# Antibody variants against an Exiguobacterium cyclase/dehydrase

A phenylalanine on a helix of the target, a cyclase/dehydrase from Exiguobacterium, lay where the two chains of an antibody Fv met. The structures and effects on binding described here came from structure prediction, so they are plausible estimates rather than measurements.

Target sequence: MNRFYSETKVPATKDQAWFFLSDAKALTGMTTFPKVQTIGDTRTYAGNTIQLKVGVPPFFVKWDSIIPMVGKDAFVDVGVKVPFPFSAWCHTHRVEERPDGVYMIDDLIYKSYLPKVLVDLFILKPMFQQRKQAILHHFSS

Starting Fv: VH: QVQLVQSGAEVKKPGASVKVSCKAFGYLYSNVKIHWVRQAPGQGLEWVGWINHDDGETNYAQKFQGRVTMTRDTSISTAYMELSRLRSDDTAVYYCARDAGYANYLPIWGQGTMVTVSS VL: DIQMTQSPSSVSASVGDRVTIACRASESISNRLNWYQQRPGKAPQLLIYAASILQSGVPSRFSGSGSGTDFTLTINSLQPEDFATYYCQQEKTDPLTFGGGTKLEIK

Predicted starting complex, target first:
Amino acid sequence: MNRFYSETKVPATKDQAWFFLSDAKALTGMTTFPKVQTIGDTRTYAGNTIQLKVGVPPFFVKWDSIIPMVGKDAFVDVGVKVPFPFSAWCHTHRVEERPDGVYMIDDLIYKSYLPKVLVDLFILKPMFQQRKQAILHHFSS
Amino acid sequence: QVQLVQSGAEVKKPGASVKVSCKAFGYLYSNVKIHWVRQAPGQGLEWVGWINHDDGETNYAQKFQGRVTMTRDTSISTAYMELSRLRSDDTAVYYCARDAGYANYLPIWGQGTMVTVSS
Amino acid sequence: DIQMTQSPSSVSASVGDRVTIACRASESISNRLNWYQQRPGKAPQLLIYAASILQSGVPSRFSGSGSGTDFTLTINSLQPEDFATYYCQQEKTDPLTFGGGTKLEIK
């Protein structure tokens, strides 16, 4: 099992950051490449299935996950159908209040058909860098 | 930051149509909706409807169904609201407002467009 | 449609006073209630979303509370710029609906 970790210090209160995570549309609506389309109910609650199509028109692949739990300051999404190169996906979303501010944390446990170094460098790092920028732009507007 | 700038005031006769524009500056993200809210002189706020800027999907309040058409031009980041068969009780300030995308609170409002319907 | 009932319709107060404005929904809207301030001749401005979350840049003297059907906006230590009209708005279901407004006037 491979781990990828990312954190973003946000200019927001813990409540603002947590409410931002209340719907997957908050982040998927901010990505421009690759394009992400949502299908059905995207709200963050235990038992919900988050259904996405990800890609570059006209080519899209499905990315489906389930939310098995929503805690006080964290929730988990687990891949049901994930695109190549992934074979397992477990993503913990967390909000932490620290002495110097509020942090939004992405803690990913995954398996893939490709080596960890390549997946981290060419897929996950760019993906979570874009996510970080989207979060910062949201709270700066 | 994001700003919404609306077209200027309009004076129309009953039976005419009006088309108000709402241009967004700094608008970079998808799946936001542009809402239209009107306010008659001395009255409260009334929701007219919204348009999803990305796909053009609309939802109108039942009161305006058949008389309102909302459109957008993504190439210039502009939303439009057209209200037809105007009558005197359509006299109001018409606001556009952008929602948060994932939620329907309205953090960004245009300056408003006065539409006066008089004979 | 979800009706929003605001009370009082107007209130007179002095600078430094504490003011509470109530908003009631005709059915449960969980925490999906927003508060707006509208100064004369200006567009509405968002104060509070999700019943209690302050919008960035809004002074801490504003606070919101409630869930379900009953909500309140509280302004502590009223300032001259707070004399305006306040609207609640539910966002649980289309059509979005606003309360009738509460006009806060200087005594």

Numbering is sequential along each chain, not by an antibody scheme. H: and L: mark the binder's heavy and light chains, and unprefixed residues belong to the target.

In the starting design, that phenylalanine, F19, was surrounded by L:Y49, L:A50, L:I53 and H:Y102, while CDR-H1 lay against G29, M30 and H137. Each variant made one replacement in the reference, meaning the best design so far, and was compared with it.

## The heavy-chain loops

H:S30T left predicted binding about the same. The CDR-H1 serine had hydrogen-bonded to the backbone of G29, whereas threonine only grazed that residue. Those bonds apparently contributed little, and the starting design remained the reference.

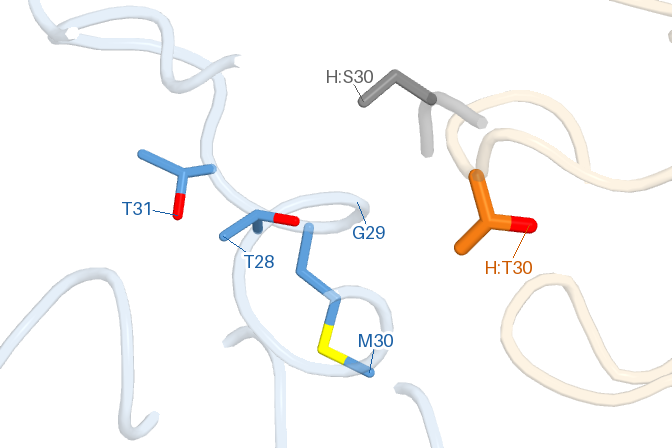
H:S30T is shown near target T28, G29, M30 and T31, with the old side chain gray, the new one orange and target residues blue. These views use one predicted model apiece and draw its polar contacts as dashes; some don't hold up in repeat predictions, and the text doesn't count them.

H:Y105T was predicted to weaken binding greatly and was not kept. This CDR-H3 tyrosine had only brushed F19 and H138, yet with threonine the binder could not be placed reliably on the target. Such light contacts did not explain the loss; perhaps the large ring supported the shape of the loop.

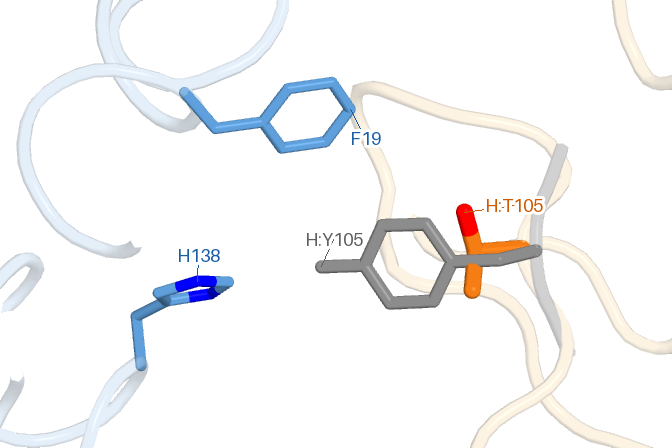
H:Y105T is shown with target F19 and H138.

With H:Y102K, the modelled interaction got much weaker, so the tyrosine stayed. It had rested against F19, F20, D23, K25 and A26, while the lysine variant had no dependable binding arrangement. A flexible, positively charged chain was probably a poor substitute for a broad ring on this partly nonpolar patch.

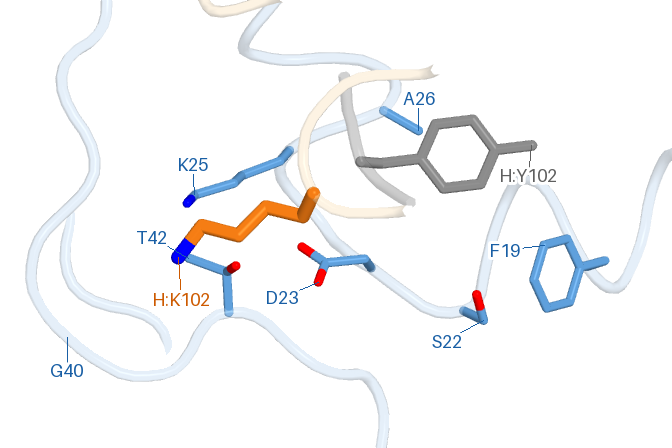
H:Y102K is laid onto the reference pose, near target residues including F19, D23, K25 and A26.

## CDR-L2 and target Q16

L:L54Y was expected to reduce affinity and was set aside. The leucine had hydrogen-bonded to Q16 through its backbone, and with tyrosine the binder's placement became uncertain. Tyrosine offers the same backbone groups, so that bond alone did not account for the result.

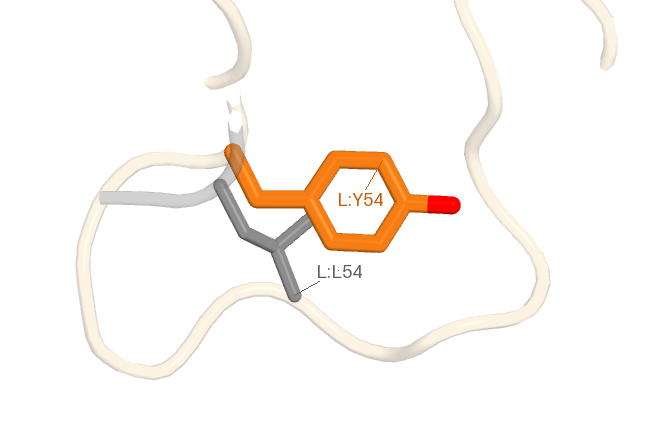
L:L54Y is shown with no target residue close enough to draw.

L:S56Y was computed to be strongly unfavorable, leaving the reference unchanged. Serine had made only glancing contact with Q16, and the tyrosine variant gave no trustworthy complex. With so little contact to lose, difficulty accommodating the bulky ring seemed the likelier cause.

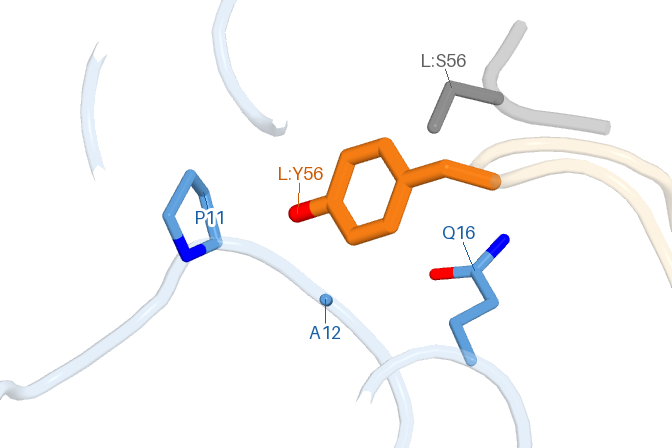
L:S56Y is shown beside target P11, A12 and Q16.

## CDR-H1 and the neighboring CDR-H3

H:Y29I made little difference to expected affinity and was not carried forward. Tyrosine had lain against M30 and H137 and hydrogen-bonded to the latter, whereas isoleucine made no lasting target contact. Elsewhere, H:N31 gained a hydrogen bond to the G29 backbone, H:Y102 reached H138, and L:S56 hydrogen-bonded to Q16. These gains may have offset the local loss.

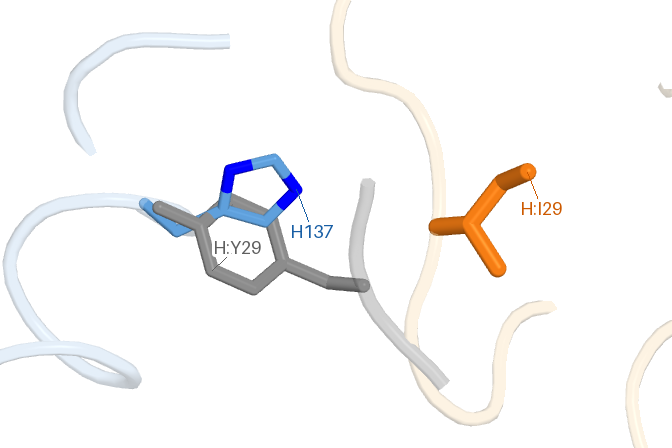
H:Y29I is shown near target H137, with the old binder laid onto the new pose.

H:Y29F was computed to be roughly neutral, and the reference stood. Phenylalanine, which lacks tyrosine's hydroxyl, sat against H137 and S141 but lost the H137 hydrogen bond and the M30 contact. Again H:Y102 met H138 and L:S56 bonded to Q16. Together, the two replacements suggested that neither hydroxyl nor ring was essential here.

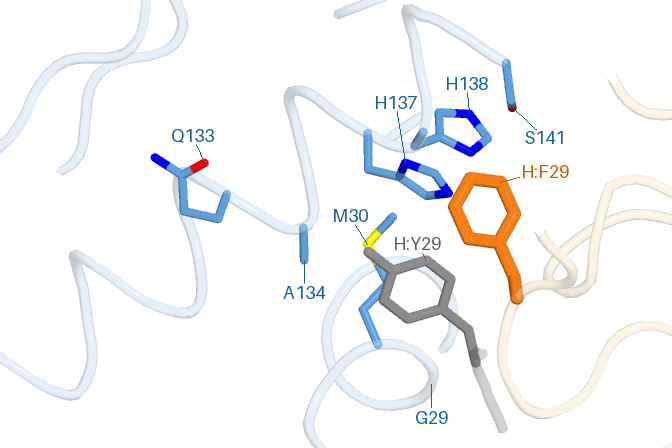
H:Y29F is shown among target residues including M30, H137, H138 and S141.

H:Y102I was expected to reduce affinity sharply and was dropped. The tyrosine's packing around F19, F20 and A26 gave way to an unresolved binding arrangement. Isoleucine is nonpolar but short and branched, so hydrophobicity alone seemed insufficient at this position.

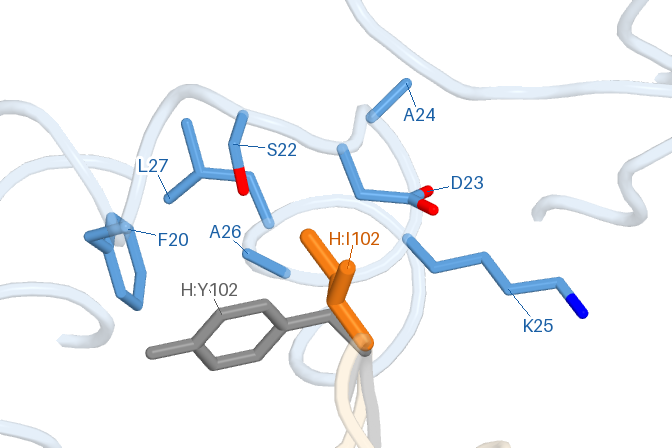
H:Y102I is laid onto the reference pose, near target residues including F20, D23, K25 and A26.

H:S30K was predicted to strengthen binding, and this variant became the reference. The serine's hydrogen bonds to G29 disappeared, and lysine found no consistent partner on the target, so the contacts did not explain the gain. As with threonine, however, losing those bonds carried no evident penalty.

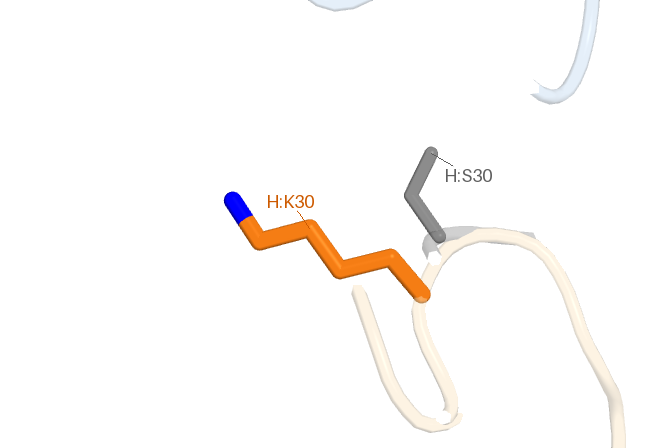
H:S30K is shown with the old binder laid onto the new pose and no target residue near enough to draw.

## Heavy-chain tyrosines facing F19 and H137

H:Y105N made the modelled interaction far weaker and was not retained. In the reference, which now carried H:K30, the tyrosine leaned on F19; with asparagine, no reliable complex emerged. A small polar amide presumably could not supply the ring's packing surface.

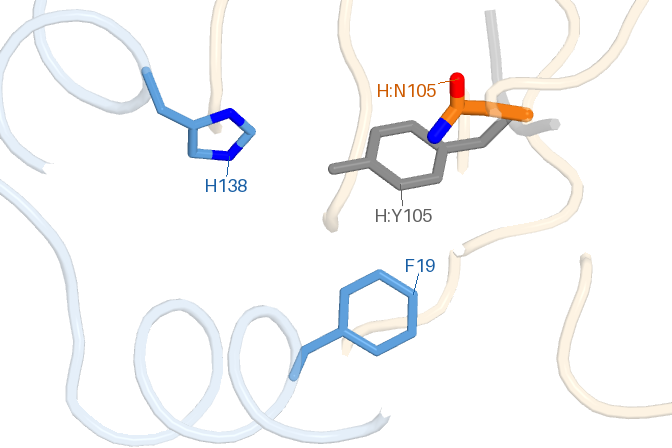
H:Y105N is shown next to target F19 and H138.

H:Y105A was computed to be highly unfavorable and was also discarded. Trimming the side chain to a methyl group removed the ring that met F19 and left the binder's position in doubt. Threonine, asparagine and alanine differ in polarity but are all much smaller than tyrosine, which pointed to a need for bulk or aromatic character.

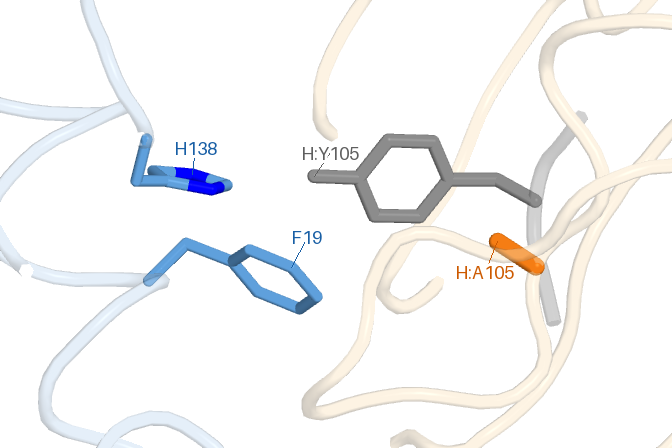
H:Y105A is shown alongside target F19 and H138.

After H:Y27S, the modelled interaction was about as strong as before, so the reference was kept. The CDR-H1 tyrosine had pressed against H137, which serine only skimmed, while H:Y102 gained contact with H138. As at H:Y29, a ring facing H137 appeared dispensable.

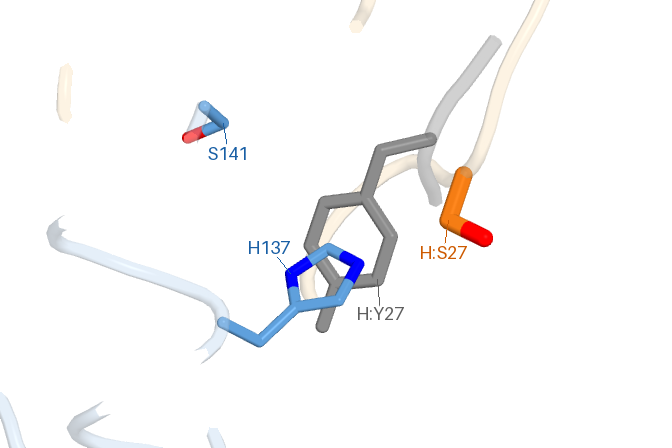
H:Y27S is shown with target H137 and S141.

H:Y102M was predicted to weaken binding severely and was not adopted. Tyrosine had covered F19, F20, K25 and A26, whereas the methionine variant settled into no convincing position. Charged, branched and flexible nonpolar side chains had all fared badly here, suggesting that the patch favored tyrosine's flat ring, its hydroxyl, or both.

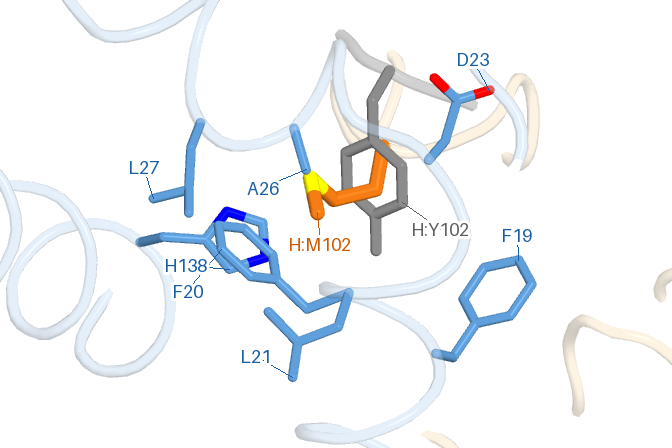
H:Y102M is laid onto the reference pose, near target residues including F19, F20, A26 and H138.

## The CDR-L3 loop

L:K92D was expected to enhance affinity greatly, and this variant became the reference. Lysine had made no persistent target contact, but aspartate formed a salt bridge with R43 and hydrogen-bonded to it through its own backbone. Reversing the charge near this target loop probably turned an electrostatic mismatch into attraction.

Nearby, L:R32 gained a hydrogen bond to S22 and settled against R43, although this brought two positive charges close together; the aspartate may have eased their repulsion. The backbone hydrogen bond from L:L54 to Q16 was lost.

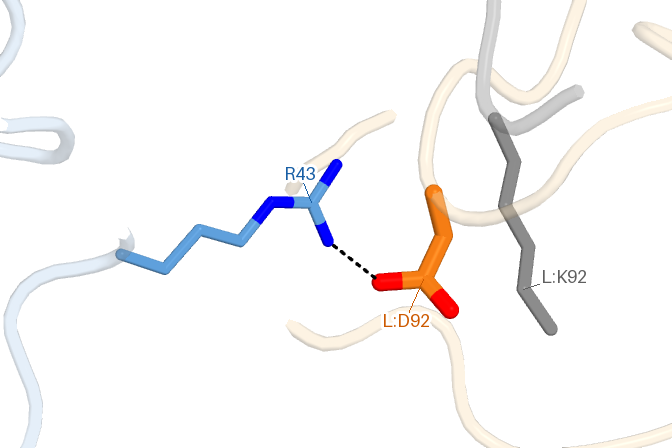
L:K92D is shown with target R43.

## The interface as a whole

The best design overall was H:S30K + L:K92D. It was predicted to bind much more strongly than the starting design, with moderate confidence in its modelled interface.

Final Fv: VH: QVQLVQSGAEVKKPGASVKVSCKAFGYLYKNVKIHWVRQAPGQGLEWVGWINHDDGETNYAQKFQGRVTMTRDTSISTAYMELSRLRSDDTAVYYCARDAGYANYLPIWGQGTMVTVSS VL: DIQMTQSPSSVSASVGDRVTIACRASESISNRLNWYQQRPGKAPQLLIYAASILQSGVPSRFSGSGSGTDFTLTINSLQPEDFATYYCQQEDTDPLTFGGGTKLEIK

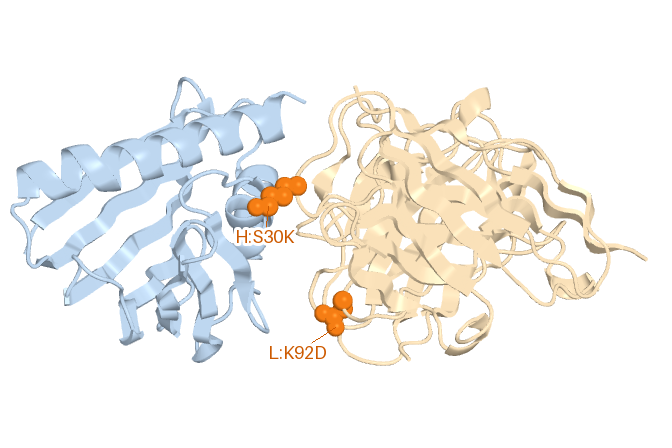
The whole final complex is shown with the target pale blue, the binder pale orange and the side chains that differ from the start as orange spheres.

The predictions favored a binder that enclosed F19 with aromatic and nonpolar side chains: H:Y102, H:A103, H:Y105, L:Y49, L:A50 and L:I53. Only H:Y102 and H:Y105 were varied within this group, and both strongly preferred tyrosine to every alternative tried, though no other aromatic residue was among them.

Facing R43, the predictions favored the acidic L:D92 over a lysine. In CDR-H1 they preferred H:K30, which lay against G29 in the final complex, and tolerated replacements at H:Y27 and H:Y29. The changes they disfavored were removing either of those CDR-H3 rings and introducing bulky tyrosines at L:L54 or L:S56.